The target is a toxin of the RelE/ParE family, from a type II toxin-antitoxin system in Flavobacteriales. Its binding site combines an N-terminal strand with neighboring helices that present both hydrophobic and acidic side chains.

Target sequence: MFEINILLRAELEVDEIAEYYESLSNGLGTKFFNEYQKYVDTLNTFPFFEEKYNIVRTLSLKKFPYTIHFTVDEINKIVTVYAVTSNYQNPNTTRIKL

The binder is a nanobody, with starting sequence: EVQLVESGGGLVQPGGSLRLSCAASGRTSSIYTMAWFRQAPGQEREFVAGIGRSGRIKLYADSVRGRFTNSRDNSKNTLYLQMNSLRAEDTAVYYCAASTSKSGYLMHRAERYDYWGQGTLVTVSS

Predicted complex (target, then binder):
Amino acid sequence: MFEINILLRAELEVDEIAEYYESLSNGLGTKFFNEYQKYVDTLNTFPFFEEKYNIVRTLSLKKFPYTIHFTVDEINKIVTVYAVTSNYQNPNTTRIKL
Amino acid sequence: EVQLVESGGGLVQPGGSLRLSCAASGRTSSIYTMAWFRQAPGQEREFVAGIGRSGRIKLYADSVRGRFTNSRDNSKNTLYLQMNSLRAEDTAVYYCAASTSKSGYLMHRAERYDYWGQGTLVTVSS
């Protein structure tokens, strides 16, 4: 089991995305939160998704066009969530630098 | 109704450590997210650390990440904040907060918390 540490940057990004969706339709922001939470929760037990750049791994949401960026510290059993970015943005502009 | 009582504050030298506790009582089964906020004199209250119901999902303010560790013991209905490498700028009244909302991970927003403790003073000074 892994502890999940969410960086404040990622939390603020999720907040903005949920507010955007809620402005489009009542309850849609909540649906986004639930999908995001479901995928973050899977990192507690299985965080070993492919490293996409440097040591950063990604996990894309199924129902919303967003991708979670995270790293795994296997020794200390810690997942760190760095960012949540739109799938429609250029990868060179959305990739985080550690 | 939920009541929160903080303890463990005090005077400590820079570089020192303190461990804060927040005991919850009443309808504690309704509590989902818990957090620590702090307020220095003349400052707005600021987010310090948040923790999800299971205790596995955590969020820290950038100013404390790596120095503070947030944890909870649901069998005792108690939230802890282990503060290491304390600095003068950590001086503040520390507040425990609890949310009954099942939705969202807006741990850093004070308005999302339904219950608040009275606070415990932490002073970091030579």
């Amino acid at each position: 089991m892994f502890e999940i540490n969410i960086l404040l940057r990622a939390e603020l990004e999720v907040d903005e995305i949920a507010e955007y969706y809620e402005s489009l339709s009542n309850g849609l922001g909540t649906k986004f939160f639930n999908e995001y939470q479901k995928y973050v929760d899977t990192l507690n037990t299985f965080p070993f998704f492919e490293e996409k750049y440097n040591i950063v791994r990604t996990l894309s949401l199924k129902k919303f066009p967003y991708t979670i960026h995270f790293t795994v510290d296997e020794i200390n059993k810690i997942v760190t969530v760095y960012a949540v970015t739109s799938n429609y943005q250029n990868p060179n502009t959305t990739r985080i630098k550690l | 109704e939920v009541q929160l009582v903080e303890s463990g504050g005090g005077l400590v030298q820079p570089g020192g450590s303190l461990r804060l506790s927040c005991a919850a009582s009443g309808r504690t089964s309704s509590i989902y997210t818990m957090a620590w906020f702090r307020q220095a004199p003349g400052q707005e209250r600021e987010f310090v650390a948040g923790i999800g119901r299971s205790g596995r999902i955590k969020l820290y303010a950038d100013s404390v990440r790596g120095r503070f560790t947030n944890s909870r013991d649901n069998s005792k209905n108690t939230l802890y904040l282990q503060m290491n490498s304390l600095r003068a700028e950590d001086t503040a009244v520390y507040y425990c907060a609890a949310s009954t909302s099942k939705s969202g991970y807006l741990m850093h927003r004070a308005e999302r918390y339904d219950y608040w403790g009275q606070g415990t003073l932490v002073t970091v000074s030579s």

Residues are numbered sequentially along each chain, not by an antibody scheme. Every structure here is modeled, and every binding outcome is a prediction drawn from that model, not a measurement.

At the start, the binder's CDR2 pairs with the target strand through backbone hydrogen bonds, CDR3 lies against the helices, and framework residue R65 rests on target L7. Each mutant is built on the best design so far, called the incumbent, and compared with it.

## Mutant 1: I57W

Binder I57, in CDR2, sits against target I4 and I6. For the I57W variant, predicted affinity declines sharply. The model finds no reliable placement for the binder, so there are no new contacts to inspect. Tryptophan may be too bulky to fit beside the strand.

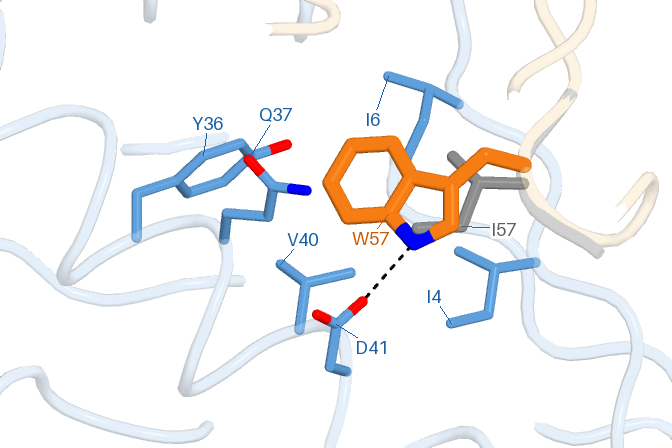
I57W near target I4, I6 and V40, with the old side chain gray, the new one orange and target residues blue. Only one of the repeated predictions is pictured each time, with dashes for its possible hydrogen bonds; some don't hold up in repeat predictions, and the text doesn't count them.

## Mutant 2: I57L

The same isoleucine, resting on target I4 and I6, becomes its isomer leucine. Under I57L, modeled binding is worse. Leucine reaches both partners, so the contacts alone do not explain the loss. Isoleucine's β-branched shape may better suit an extended backbone.

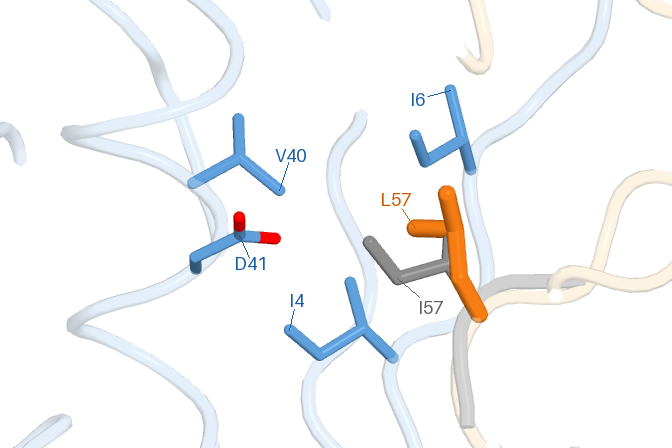
I57L beside target I4, I6, V40 and D41.

## Mutant 3: K58N

Binder K58 lies along target E3 and forms a salt bridge with it, while its backbone bonds to target I4 and I6. For K58N, the model expects binding to fall steeply. No dependable complex emerges. Short, neutral asparagine cannot keep the salt bridge, and its low strand propensity may also disturb the pairing.

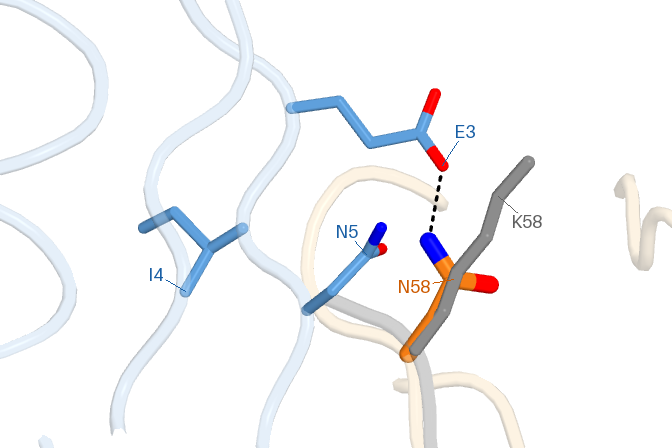
K58N beside target E3, I4 and N5.

## Mutant 4: R53G and Y105L

Binder R53, in CDR2, has no consistent partner, while Y105, in CDR3, leans on target Y36 and Q37. For the variant with R53G and Y105L, predicted affinity holds about steady, and neither change is kept.

G53 also lacks a partner, and L105 settles on target A18 and F33. Binder L106 gains a backbone hydrogen bond to target D15, but binder R109 loses its salt bridges to target D15 and E19. Gains and losses may cancel.

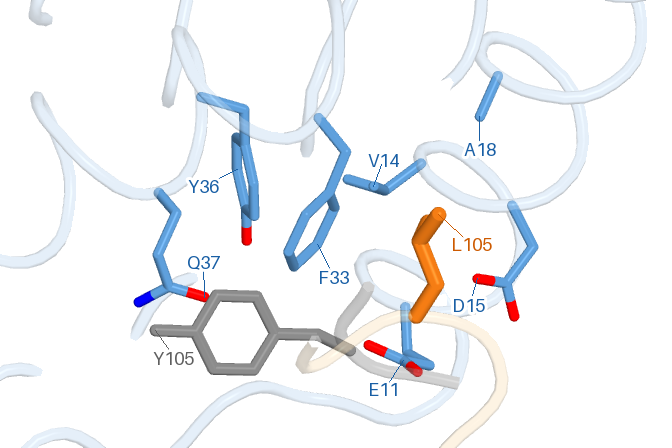
Y105L among target A18, F33, Y36 and Q37.

## Mutant 5: K58L

Leucine now replaces the binder lysine that pairs with target E3. Under K58L, binding is predicted to be worse. The backbone bonds and the packing against E3 survive, but the salt bridge is gone. Together with K58N, this suggests that the positive charge matters.

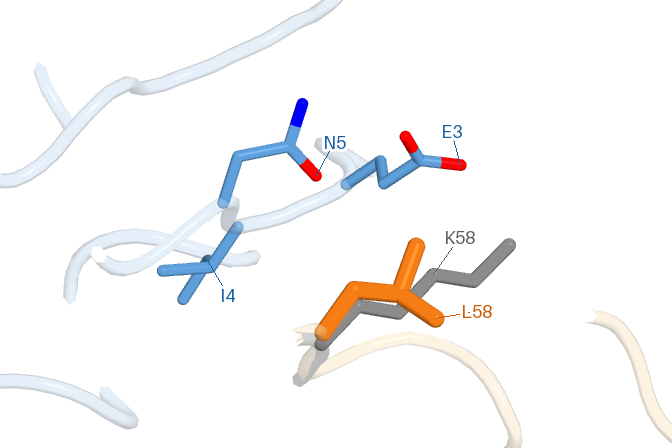
K58L alongside target E3, I4 and N5.

## Mutant 6: L59E

Binder L59, in CDR2, nestles among target I6, L8 and E11. For L59E, the model expects binding to fall a long way, and it cannot place the binder with confidence. A carboxylate is probably a poor match for two hydrophobic side chains and another acid.

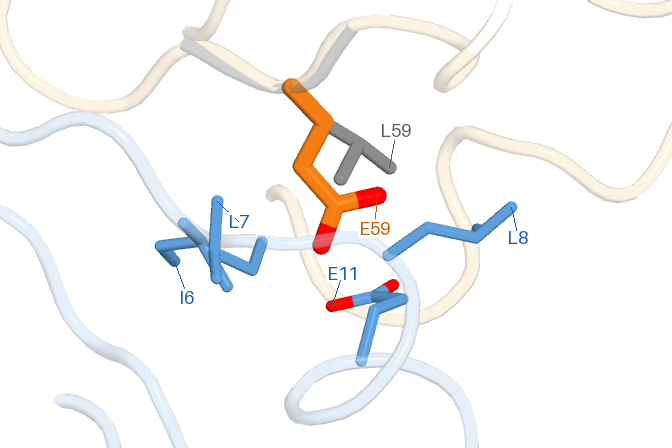
L59E, laid onto the earlier design's pose, near target I6, L7, L8 and E11.

## Mutant 7: G104R and Y105F

In CDR3, G104 only grazes target F33, and Y105 lies against target Y36 and Q37. With G104R and Y105F together, predicted affinity improves, and this mutant replaces the starting design as the incumbent.

R104 forms a salt bridge with target D41 and meets target Q37 through packing and a backbone hydrogen bond. F105, lacking tyrosine's hydroxyl, moves onto the hydrophobic target pair A18 and F33. Binder H108 gains a hydrogen bond to target D15, while binder L106 and M107 lose their backbone bonds to target E11, and R109 its bridge to target E19. Either change could be responsible for the gain, since they arrive together.

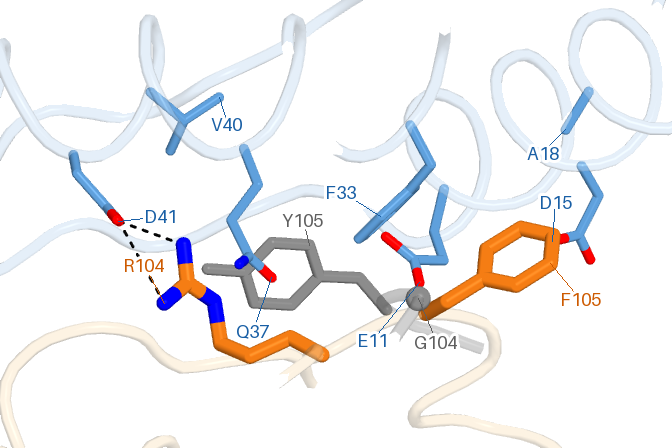
G104R and Y105F with target A18, F33, Q37 and D41.

## Mutant 8: H108S

Binder H108, in CDR3, contacts target L8 and L12 and hydrogen-bonds to target D15. Under H108S, modeled binding is better, and the change joins the incumbent. Serine merely brushes target L8, so the contacts do not account for the gain. A smaller residue may let the loop settle more comfortably.

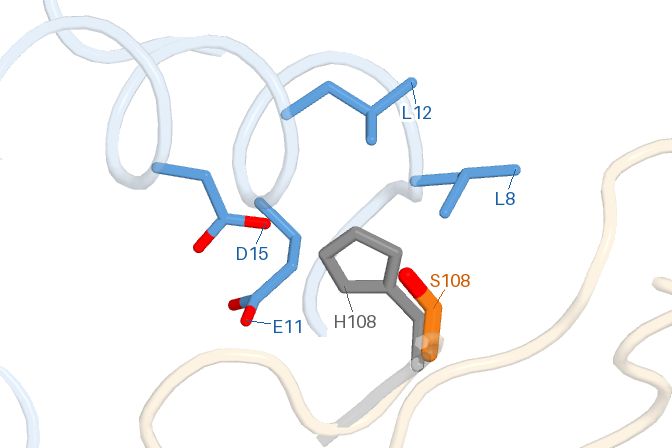
H108S near target L8, E11, L12 and D15.

## Mutant 9: F105L

In the incumbent, binder F105 spans target D15, A18 and F33. For F105L, the model expects binding to fall. Leucine retains only F33, although binder I57 regains contact with target I6. In this version of the loop, the broad ring seems to cover the patch better.

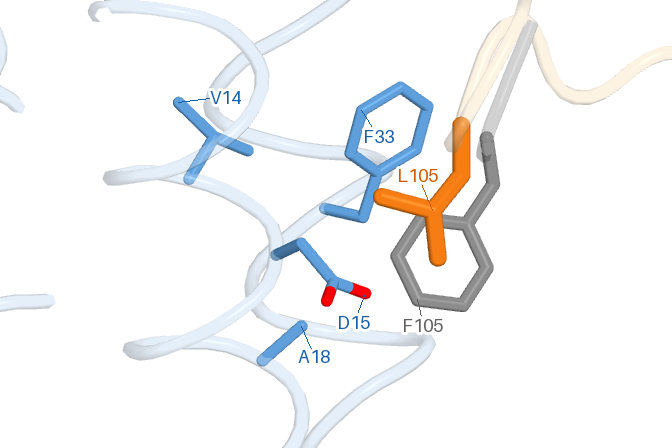
F105L facing target V14, D15, A18 and F33.

## Mutant 10: F105I

Isoleucine replaces the same ring over target D15, A18 and F33. For the F105I variant, computed affinity declines. I105 scarcely reaches F33, and binder R104 loses its backbone bond to target Q37. Added packing by binder I57, L59 and L106 apparently cannot make up for the ring.

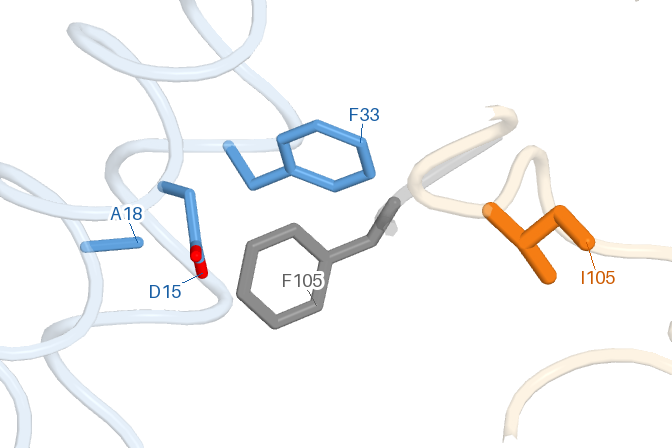
F105I facing target D15, A18 and F33.

## Mutant 11: K102Y

Binder K102, in CDR3, makes only glancing contact with target Q37. Under K102Y, predicted binding is much worse, and no trustworthy pose is found. So light a contact does not explain so large a loss. Tyrosine might crowd the interface or reshape the loop.

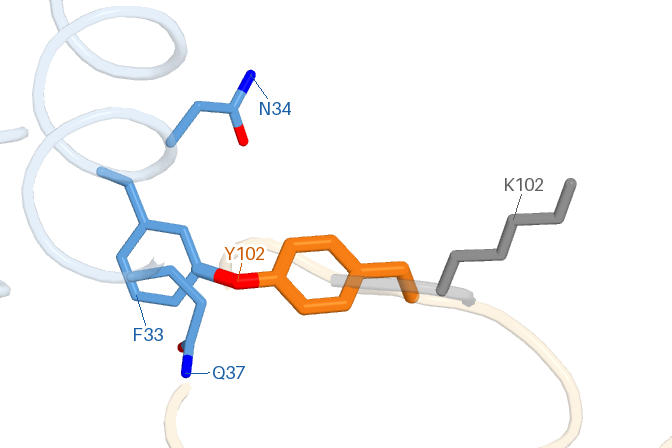
K102Y near target F33, N34 and Q37.

## Mutant 12: F105L and M107R

Binder F105 covers target D15, A18 and F33, while nearby M107 just skims target E11. For F105L with M107R, the model expects binding to fall.

L105 rests on target F33 and Y36. R107 lies against target E11 and makes a backbone hydrogen bond to it, but binder R104 loses its hold on target Q37 and D41. F105L is unfavorable alone, so the effect of M107R remains unclear.

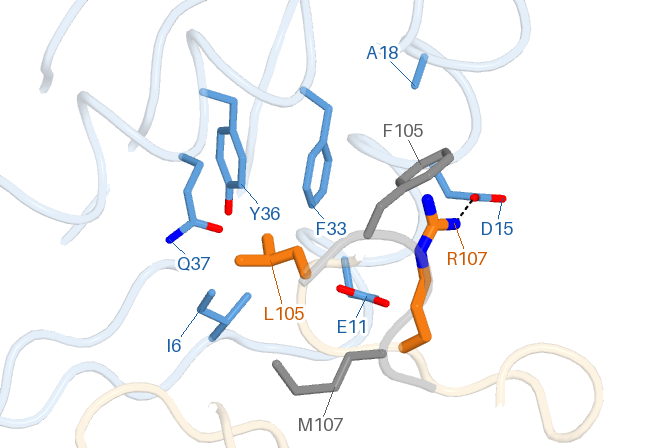
F105L and M107R with target E11, A18, F33 and Y36.

## Mutant 13: R56K

Binder R56, in CDR2, leans on target M1 and bonds backbone to backbone with target I4. For the R56K variant, predicted affinity is essentially unchanged, and the incumbent keeps arginine. Lysine preserves the backbone bond but loses the M1 contact, which suggests that this contact contributes little.

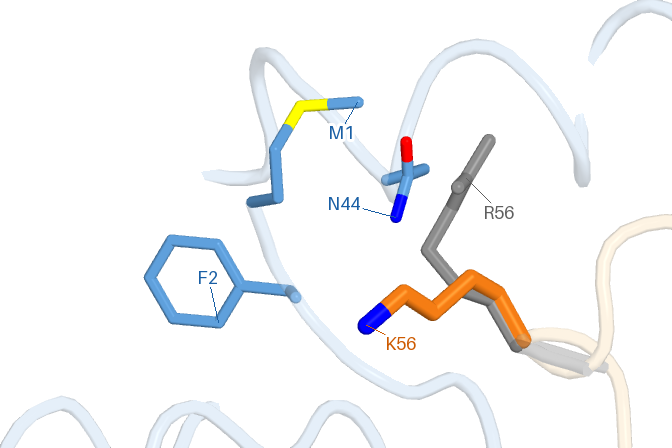
R56K near target M1, F2 and N44.

## Mutant 14: L59A

Alanine replaces the binder leucine set among target I6, L8 and E11. Under L59A, modeled binding is far worse. A59 only brushes I6 and E11. Binder R104 also loses its backbone bond to target Q37, and F105 leaves target A18, despite new packing by binder I57 and M107. With L59E, this points to leucine as a hydrophobic anchor.

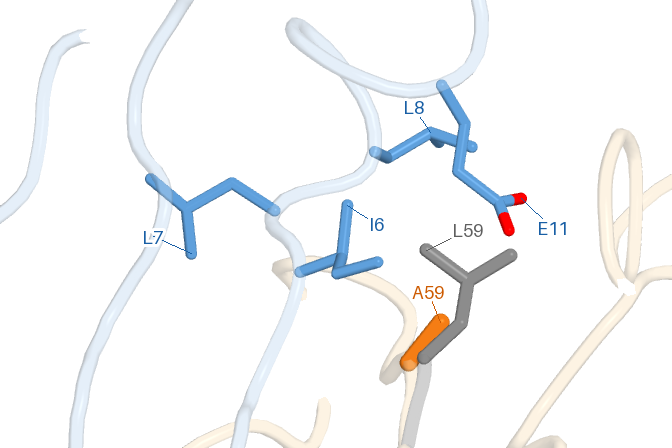
L59A beside target I6, L7, L8 and E11.

## Mutant 15: S108G

Binder S108 lightly touches target L8. For S108G, the model expects binding to drop sharply. Glycine keeps that touch, binder F47 gains contact with target L8, and binder Y60 with target N5 and I6, so the contacts leave the loss unexplained. Glycine may make the loop too flexible. Small size alone does not explain serine's advantage.

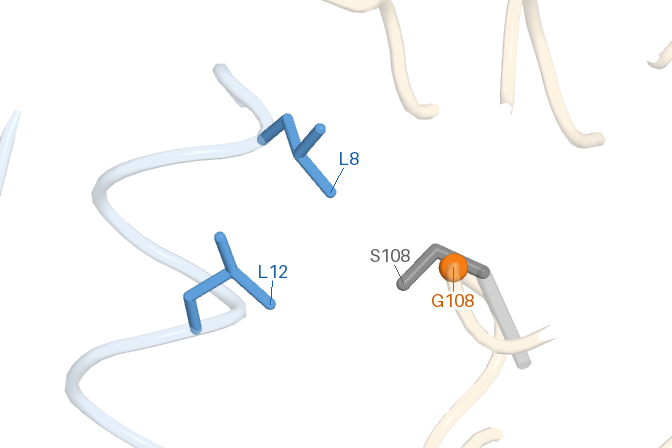
S108G near target L8 and L12.

## Mutant 16: R104E

Binder R104 engages target Q37 and forms a salt bridge with target D41. For the R104E variant, predicted affinity declines. Glutamate hardly reaches Q37, and the bridge disappears. Binder F105 also slips off target D15 and A18, and binder I57 off target I4. Repulsion from D41 is a likely cause.

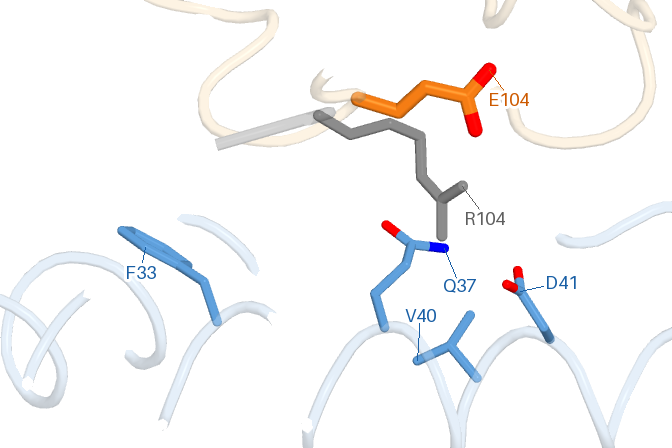
R104E with target F33, Q37, V40 and D41.

## Mutant 17: L106R

Binder L106, in CDR3, rests against target D15. Under L106R, binding is predicted to be better, and the change is kept. Arginine preserves that packing and adds salt bridges to target D15 and E19, while binder F105 gives up its D15 contact. A long, positive side chain probably suits this acidic helix face better than a hydrophobic one.

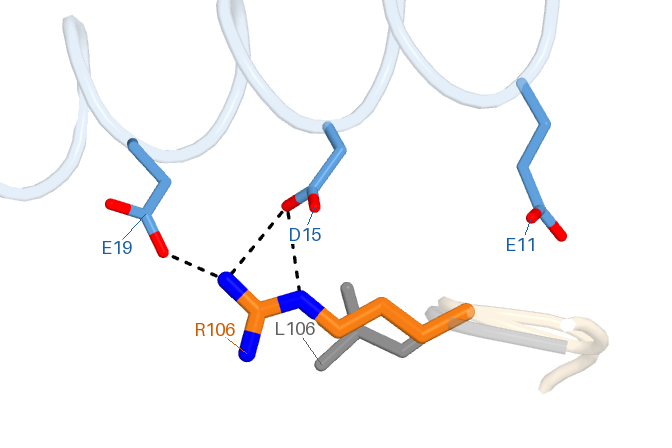
L106R facing target E11, D15 and E19.

## What the predictions favor

The best design carries G104R, Y105F, L106R and H108S, all in CDR3, and is predicted to bind far better than the starting nanobody.

Its sequence: EVQLVESGGGLVQPGGSLRLSCAASGRTSSIYTMAWFRQAPGQEREFVAGIGRSGRIKLYADSVRGRFTNSRDNSKNTLYLQMNSLRAEDTAVYYCAASTSKSRFRMSRAERYDYWGQGTLVTVSS

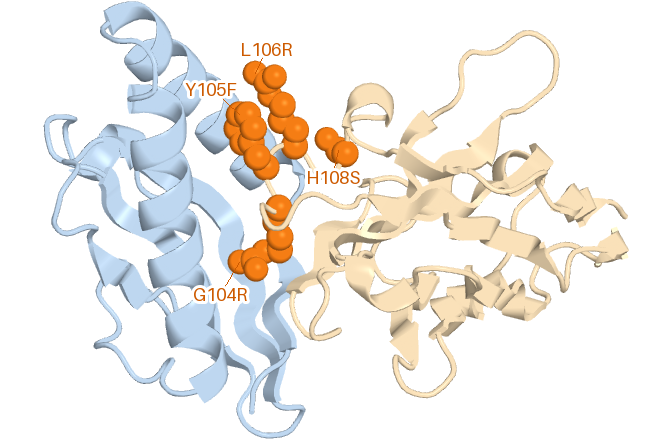
The whole final complex, with the target pale blue, the binder pale orange and the side chains that differ from the start as orange spheres.

The interface is modeled with confidence and has two main parts. Along the target strand, the predictions favor preserving CDR2: backbone pairing through binder positions 56 and 58, isoleucine at 57 against target I4, a positive side chain at 58 for target E3, and leucine at 59 among target I6, L8 and E11. Position 56 accepts arginine or lysine.

Along the helices, they favor a positively charged CDR3 around one aromatic ring. Binder R104 pairs with target D41, R106 with target D15 and E19, and R109 with target D15, while F105 covers target A18 and F33. Serine is preferred at binder position 108, where in the final model it joins the backbone of M107 in hydrogen bonding to target E11.

They disfavor extra bulk at binder position 57, loss of charge at 58, a small or acidic residue at 59, tyrosine at 102, an acid at 104, an aliphatic replacement for F105, and glycine at 108.